The target was the pyridinium-3,5-bisthiocarboxylic acid mononucleotide nickel insertion protein from Paenibacillaceae.

Target sequence: MTFDHRVEHVDDDMLLLQANIDDMNPEFCSYVSDLLFAEGANDVYWIPIIMKKGRPGVMLNVLVHESAVQRMEDVIFRETTTLGLRYLHASVHRLGREFHAVDTPWGTIQVKAGFHQGKLVQFAPEFKECEAAAKMHGIALKQVYDEVRRAFLDSRERRN

Starting minibinder sequence: GFRAFFSIAFDFLLYAEGYFEENDVDPELRRYQRRFNRYYNRASETLVAYRDGRASDDELADAVDDLRDAYDDFRRLLAERIRARR

Modelled complex:
């Protein structure tokens, strides 16, 4: 049995680390997030919460593979005010993912495509490439999007 | 296993691209990103070849080890630069 991370799969050895924090300077949130991502977090997000005695705070959430947990702990205890973490086991279902170059009158644009059970279920043009094409050629961004979507779908029909 | 590592490396590749869009980065950090991207692409190609019976266990293991080294080097430098920003 061979593994290909771009094919639809479930990652089972994931943890969600959580910390409740009511005394951190909110200017630090993006700095802490950047460090956690750099150290191997798969996802980082902050949920506003109300803590005991009615104190407003935030709950830090870090999704990470178990092999990188210690690096997350080191960042969290160094860079936040929390005195502890809790851990939840997580399974992460990832769609199959493909990237396709699509030619338009305004240039080649990448399309991200997502597959569930072998079927295309989502696709989206790369935003920055569409934005650059729109600016360079003086056309509406949505016109670029419409053309990329049309060209991508047409290319799939020809491969039938 | 290497299975989870490919997912970690891919998520990190995407994070780093977004970080470089939003922040000024020095040439050394860009060189580390380019090296990491090269080893990621080579390891991904080797994985496909391995699945198809065109690459050996040793070839895949070597490609994954090289990717791990490039990942660790880039990750450490990026974290250092993020800390220095403060």
């Amino acid at each position: 049995m061979t593994f290909d991370h771009r094919v639809e799969h479930v990652d089972d050895d994931m943890l969600l680390l959580q910390a409740n924090i009511d005394d951190m300077n909110p200017e630090f949130c993006s700095y802490v997030s950047d460090l956690l991502f750099a150290e191997g977090a798969n996802d980082v997000y902050w949920i506003p919460i109300i803590m005991k005695k009615g104190r407003p705070g935030v709950m830090l959430n870090v999704l990470v593979h178990e092999s990188a947990v210690q690096r997350m702990e080191d960042v969290i205890f160094r860079e936040t005010t929390t005195l502890g973490l809790r851990y939840l086991h997580a399974s992460v279902h990832r769609l199959g993912r493909e990237f396709h170059a699509v030619d338009t009158p305004w240039g080649t644009i990448q399309v991200k495509a997502g597959f569930h059970q072998g079927k295309l279920v989502q696709f989206a043009p790369e935003f920055k490439e569409c934005e650059a094409a729109a600016k360079m050629h003086g056309i509406a961004l949505k016109q670029v999007y419409d053309e990329v979507r049309r060209a991508f779908l047409d290319s799939r029909e020809r491969r039938n | 296993g290497f299975r989870a590592f490919f997912s970690i490396a891919f998520d990190f590749l995407l994070y780093a691209e977004g970080y470089f869009e939003e922040n000024d980065v020095d040439p050394e950090l860009r060189r580390y990103q380019r090296r990491f991207n090269r080893y990621y692409n080579r390891a991904s190609e080797t994985l496909v070849a391995y699945r198809d019976g065109r690459a050996s266990d040793d070839e895949l293991a070597d490609a994954v080890d090289d990717l791990r080294d490039a990942y660790d080097d880039f990750r450490r430098l990026l974290a250092e630069r993020i800390r220095a920003r403060r």

All structures here were predicted, and every verdict on binding was computed from them rather than measured.

The first candidate, Ser7Pro, had lower predicted affinity than the starting design, which remained the parent. Ser7, in the binder's first helix, had hydrogen-bonded to target His9 and Asp11; with proline, the binder could not be placed reliably. Proline lacks both the hydroxyl and a backbone NH, so it may have disturbed the helix as well as those bonds.

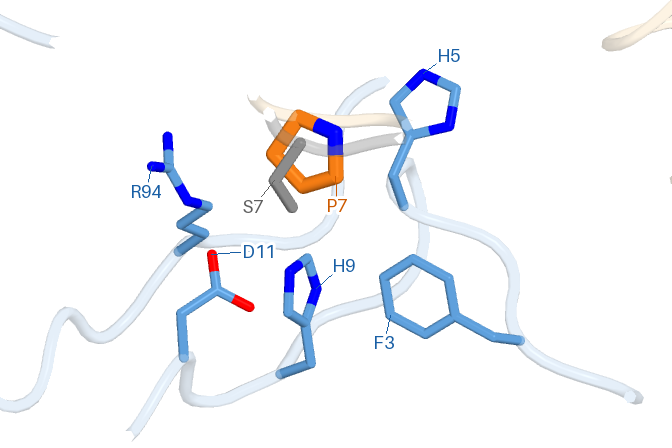
Ser7Pro, with the old side chain in gray, the new one in orange, and target Phe3, His5, His9, Asp11 and Arg94 in blue. In every panel, a dashed line is a polar contact in that particular model; the text counts only contacts that most of the models share.

Ser44Leu strengthened predicted binding and was carried forward. The serine, in the second helix, had made no consistent contact, whereas leucine lay against target Arg6. Its greater reach probably let it use the nonpolar stretch of the arginine side chain. The gain came even though binder Arg51 now sat near that same positive residue.

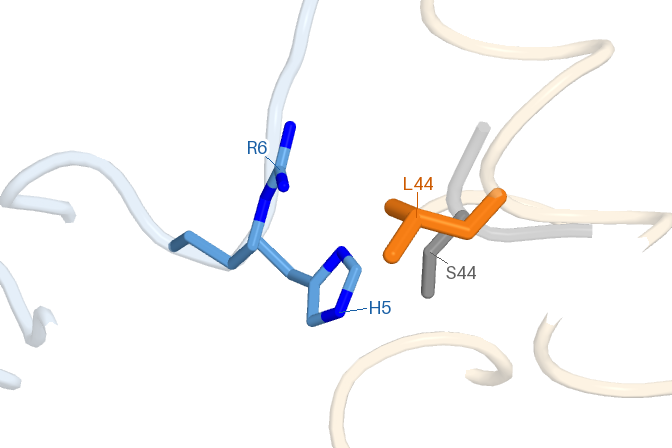
Ser44Leu beside target His5 and Arg6.

With Tyr40Trp + Arg85Glu, predicted affinity decreased sharply. In the parent, Tyr40 had hydrogen-bonded to target His5, and Arg85, in the third helix, had formed a salt bridge with target Asp34. The candidate gave no trustworthy complex. Loss of the hydroxyl or reversal of the charge beside an aspartate could each have been responsible.

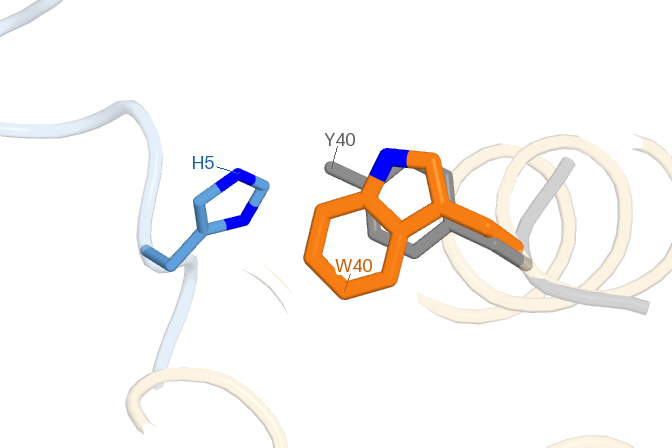
Tyr40Trp beside target His5.

Arg3Met underperformed the parent in silico. Both side chains, near the start of the first helix, rested against target Phe3, so the contacts did not explain the decline.

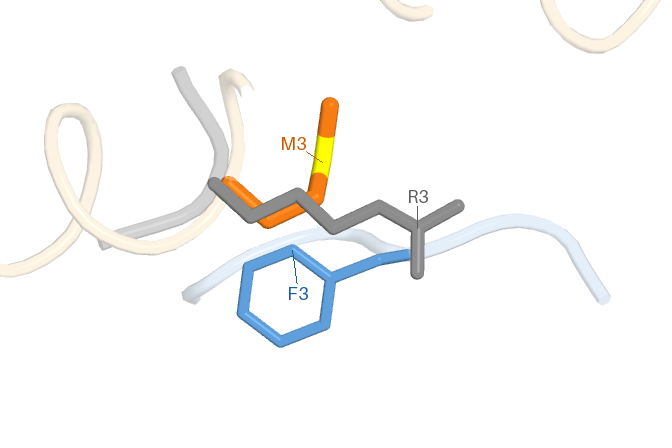
Arg3Met beside target Phe3.

Predicted binding was much weaker for Ser7Lys + Arg83Gln, whose placement on the target was uncertain. Ser7 had bonded to target His9, while Arg83 had touched target Leu35 and paired with Glu39, despite the nearby Arg78. Glutamine could not keep that salt bridge, and lysine may have been unwelcome near target Arg94 and Arg97.

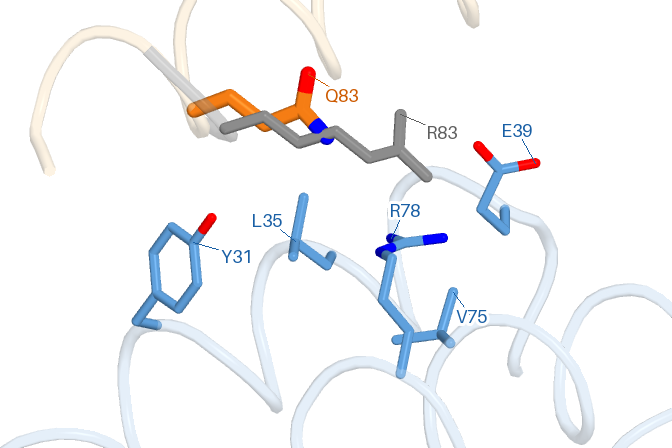
Arg83Gln with target Tyr31, Leu35, Glu39, Val75 and Arg78.

Arg3Met + Ser7Asp + Asp11Asn increased predicted affinity and became the parent. The binder's Asp11 had formed salt bridges with target Arg94 and Arg97. Asp7 now took over both and kept the hydrogen bond to target His9, although it lay near the target's own Asp11. The neutral Asn11 retained a bond to target Asn42 and added one to the backbone of Ala41, while Met3 spread across target Phe3, His5 and His9.

In effect, the negative charge had moved one turn along the helix. Since Arg3Met alone had been unfavorable, this rearrangement was a plausible source of the gain, though neither of its two substitutions was tested separately.

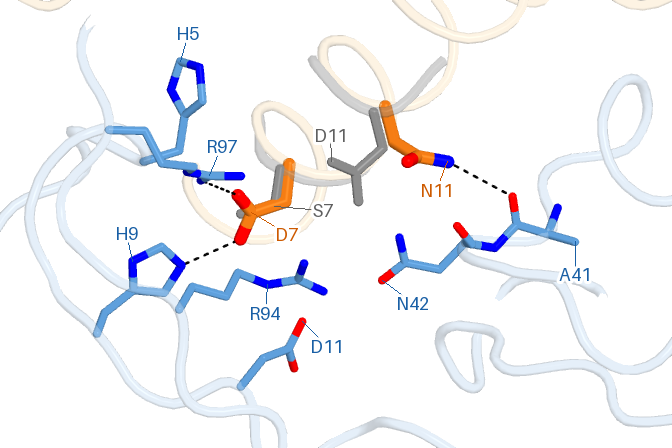
Ser7Asp + Asp11Asn with target His5, His9, Asp11, Ala41, Asn42, Arg94 and Arg97.

Tyr15Lys + Tyr40Trp was expected to hurt binding and was set aside. In the first helix, Lys15 still touched target Phe37 but lost the tyrosine's hydrogen bonds to Asp34, with no salt bridge in return. Trp40 likewise stayed against target His5 without bonding to it. Either the missing ring at position 15 or the missing hydroxyl at position 40 may have mattered.

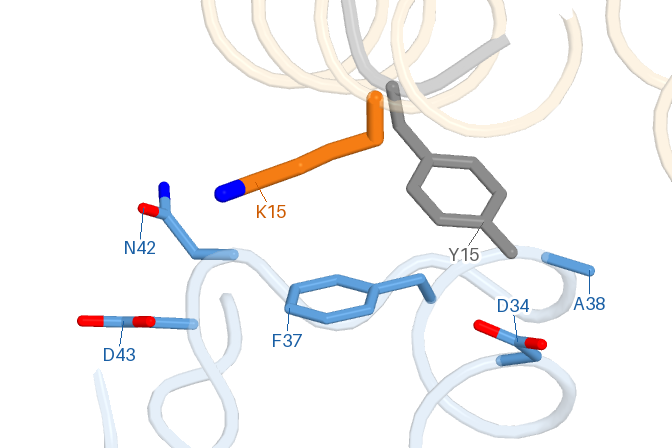
Tyr15Lys with target Asp34, Phe37, Ala38, Asn42 and Asp43.

Ala79Tyr lowered predicted affinity. The third-helix alanine had only grazed target Leu35, Ala38 and Glu39; tyrosine pressed against these and Val75, and hydrogen-bonded to target Arg78. Elsewhere, alongside some new packing, binder Phe6 lost target His5, Leu44 exchanged target Arg6 for His5, and Arg83 lost its salt bridge to target Glu39. The large ring apparently gained its local contacts at the expense of the wider fit.

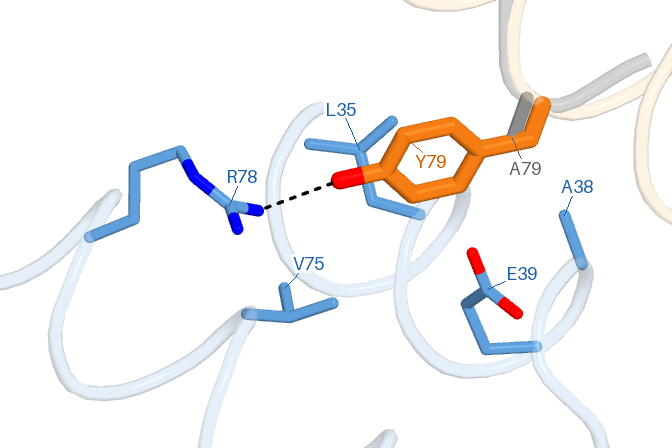
Ala79Tyr among target Leu35, Ala38, Glu39, Val75 and Arg78.

Ile8Met + Tyr15Phe outperformed the parent in silico and replaced it. Phe15 gave up the hydrogen bonds to target Asp34 and lay across Asp34, Phe37 and Ala38. Ile8 had touched target His65, whereas Met8 only brushed Gly40, Ser67, Ala68 and Arg71. The binder also shifted, gaining a salt bridge from Asp7 to target Arg6 and losing some packing on target Phe3 and His5. A nonpolar ring may have suited the Phe37 patch better, but its effect could not be separated from that of Met8.

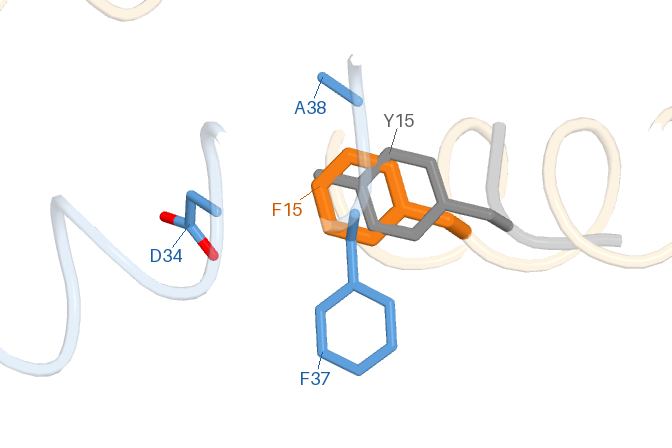
Tyr15Phe against target Asp34, Phe37 and Ala38.

Predicted affinity was higher with Phe2Asp + Leu47Ser, and both substitutions were kept. Binder position 2 had no regular partner before or after. In the second helix, Ser47 met target Phe3, which Leu47 had not consistently touched in the parent. Binder Met3 gained target Thr2, Asp4 and His5, while Asp7 lost target Arg6 and Phe10 lost target Arg97. The smaller serine may have made room for the target's N-terminal loop.

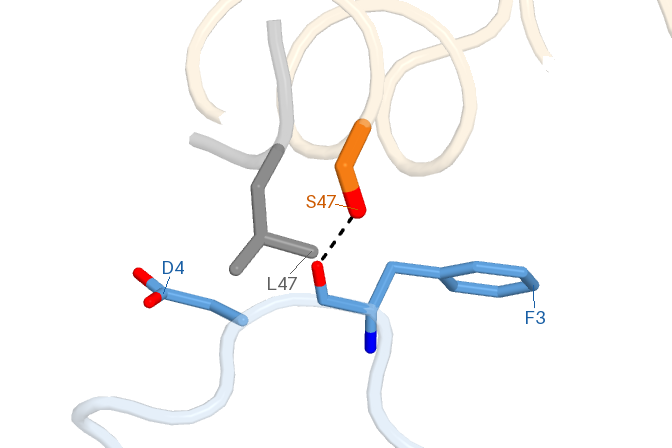
Leu47Ser beside target Phe3 and Asp4.

Phe15Met + Glu21Asp + Arg83Leu weakened predicted binding greatly. Met15 held only target Phe37, where the ring had also covered Asp34 and Ala38, and binder Asn11 lost its bond to the backbone of target Asn42. Asp21 made fuller contact with target Lys128, and Leu83 kept target Leu35 without placing a charge near Arg78. The losses around positions 11 and 15 therefore seemed the likelier cause.

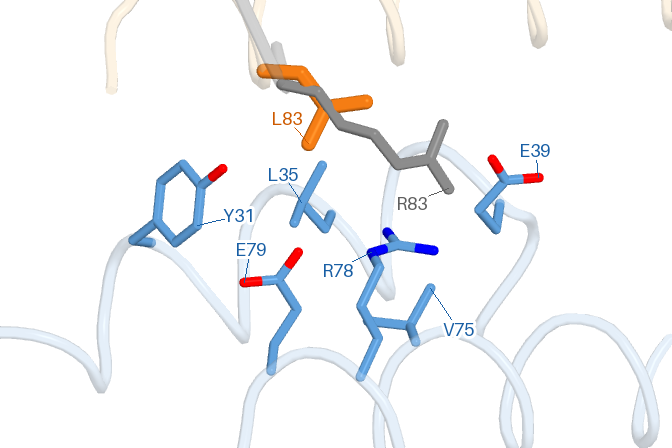
Arg83Leu with target Tyr31, Leu35, Glu39, Val75, Arg78 and Glu79.

For Asp7Gln + Arg75Ile, predicted affinity was far lower, and no dependable binding arrangement emerged. Asp7 had bonded to target His5 and His9 and paired with Arg94 and Arg97; Arg75, in the third helix, had paired with target Glu39. Neutral replacements could form none of these salt bridges, which probably loosened two parts of the interface at once.

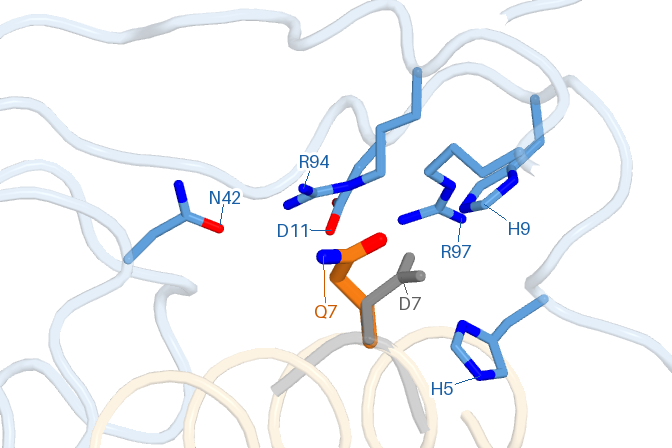
Asp7Gln, superimposed on the parent's pose, with target His5, His9, Asp11, Asn42, Arg94 and Arg97.

Met8Glu + Glu22Lys + Arg75Glu underperformed by a wide margin in silico. Both new glutamates formed salt bridges with target Arg71, and Lys22 scarcely reached target Asp34. However, Glu75 faced the like charge of target Glu39, formerly the arginine's partner. Hydrogen bonds from binder Tyr71 to target Arg71 and from Asn11 to the target's Asn42 backbone also disappeared. The new ion pairs apparently could not offset these costs.

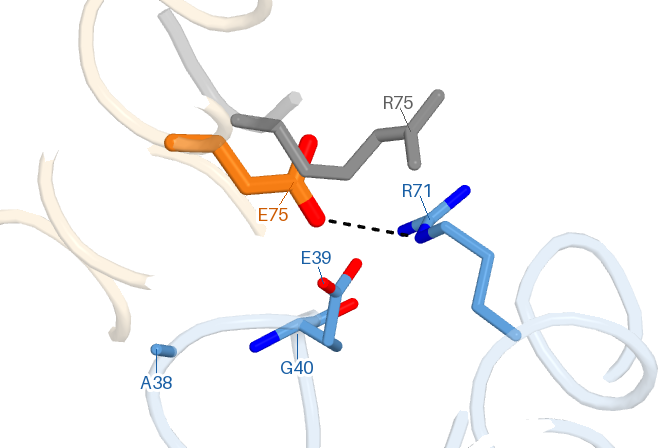
Arg75Glu with target Ala38, Glu39, Gly40 and Arg71.

Phe15Trp + Arg75Trp was expected to hurt binding severely. Trp15 covered the same target residues as phenylalanine, and Trp75 still lay against target Glu39 and Arg71, but without the salt bridge. A new pairing of binder Arg85 with target Asp34 did not rescue the candidate. The lost charge, the bulk of the indole rings, or both may have been to blame.

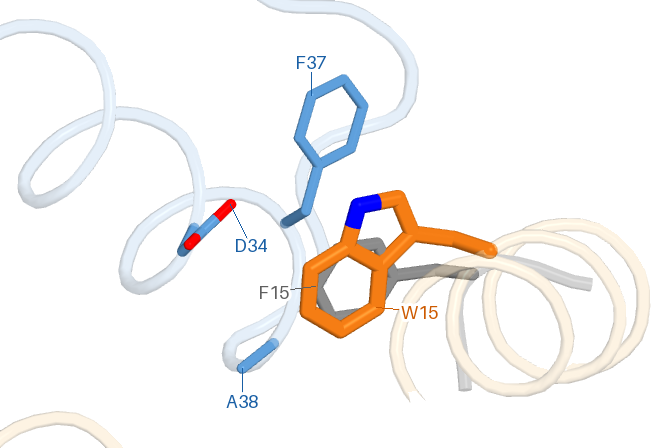
Phe15Trp against target Asp34, Phe37 and Ala38.

Predicted affinity decreased with Met8Ile + Asn11Tyr + Arg83Gln. Position 8 exchanged target Gly40 for His65, and Gln83 stayed on target Leu35. Tyr11 hydrogen-bonded to target Arg94 and Arg97 in place of the backbone of Ala41 and Asn42. A short amide may have fitted this site better than a long phenol, although the other substitutions could have contributed.

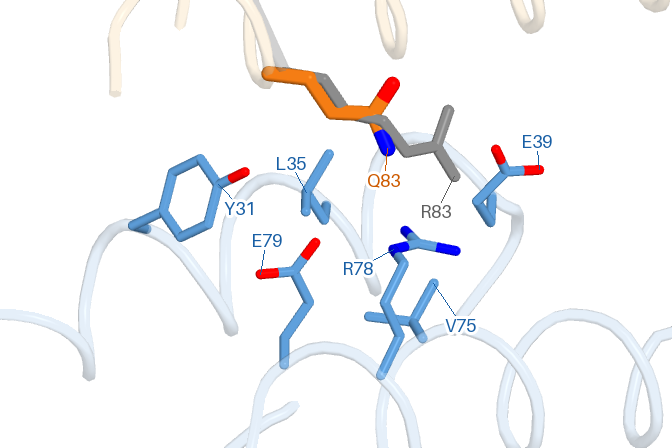
Arg83Gln with target Tyr31, Leu35, Glu39, Val75, Arg78 and Glu79.

Phe15Tyr + Leu44Ser gave weaker predicted binding than the parent. Tyr15 recovered its hydrogen bonds to target Asp34, but Ser44 only skimmed target Arg6, and binder Asp7 lost its bond to target His5. The result agreed with the earlier benefit of Leu44 alone, without settling the choice between tyrosine and phenylalanine.

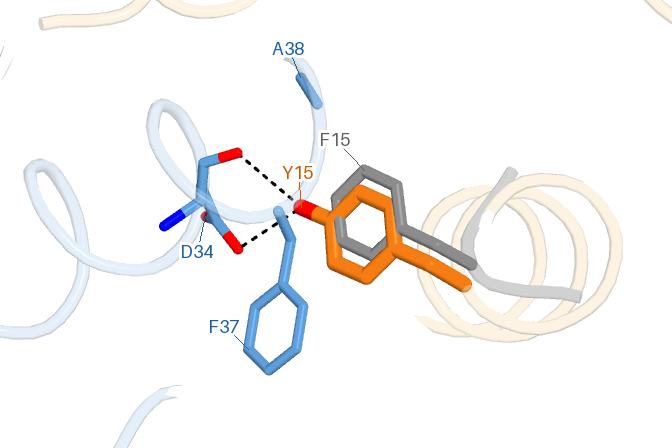
Phe15Tyr against target Asp34, Phe37 and Ala38.

Ala4Asp + Tyr71Val + Arg86Asn brought a large decrease in predicted affinity. Asp4 added a hydrogen bond to target His65, which alanine had simply touched, but sat close to the target's acidic Asp11 and Asp13. Val71, in the third helix, lost the tyrosine's bond to target Arg71, while the terminal Asn86 preserved contact with target Tyr31. Charge repulsion and the missing bond were both plausible causes.

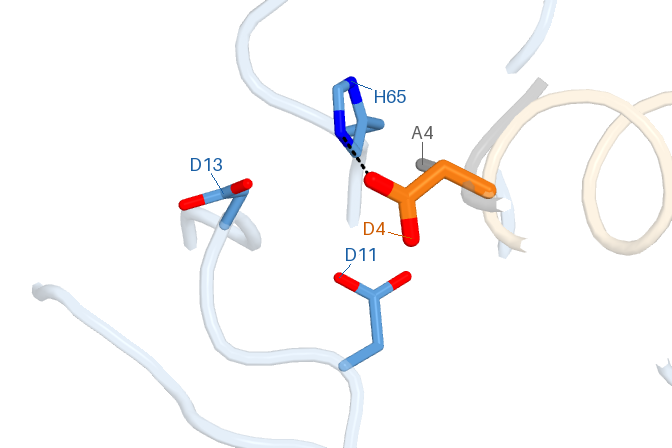
Ala4Asp with target Asp11, Asp13 and His65.

The best design thus carried Phe2Asp + Arg3Met + Ser7Asp + Ile8Met + Asp11Asn + Tyr15Phe + Ser44Leu + Leu47Ser. Its interface was modelled with confidence, and its predicted binding was far stronger than that of the starting design.

Final sequence: GDMAFFDMAFNFLLFAEGYFEENDVDPELRRYQRRFNRYYNRALETSVAYRDGRASDDELADAVDDLRDAYDDFRRLLAERIRARR

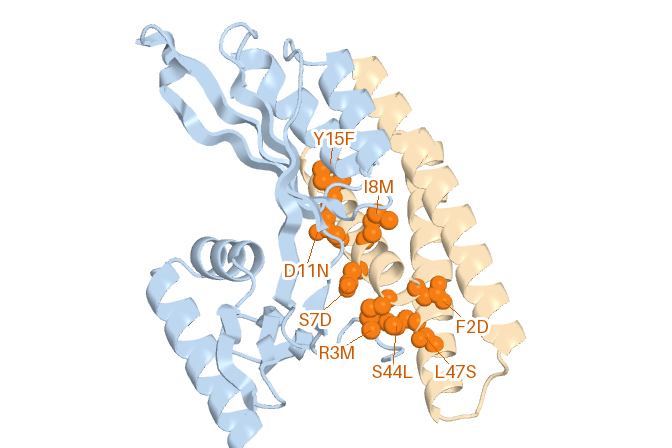
The whole final complex, with the target in pale blue, the binder in pale orange, and side chains that differ from the start as orange spheres.

The predictions favored a first helix that matched three kinds of target surface: an aspartate at position 7 for His5, His9, Arg94 and Arg97; a short amide at 11 for the backbone of Ala41 and Asn42; and a phenyl ring at 15 for the helical patch around Phe37. Along the target's N-terminal loop, they favored binder Leu44 against Arg6 and the Tyr40 hydroxyl toward His5, with Met3 and a small residue at 47 as parts of combinations. In the third helix, the best design kept Arg75 opposite target Glu39, Tyr71 bonded to target Arg71, and the nonpolar Leu78 and Ile82 on the target helix bearing Leu35 and Ala38.

The predictions disfavored proline at binder position 7, a bulky tyrosine at 79, and Arg3Met on its own. They also went against candidates that removed the charge at 7 or the positive charge at 75, put an acid at 4, placed tryptophan at 15 or 40, or dropped the ring at 15, though these substitutions were only tested alongside others. Added contacts were not enough when they came with repulsion or displaced interactions elsewhere.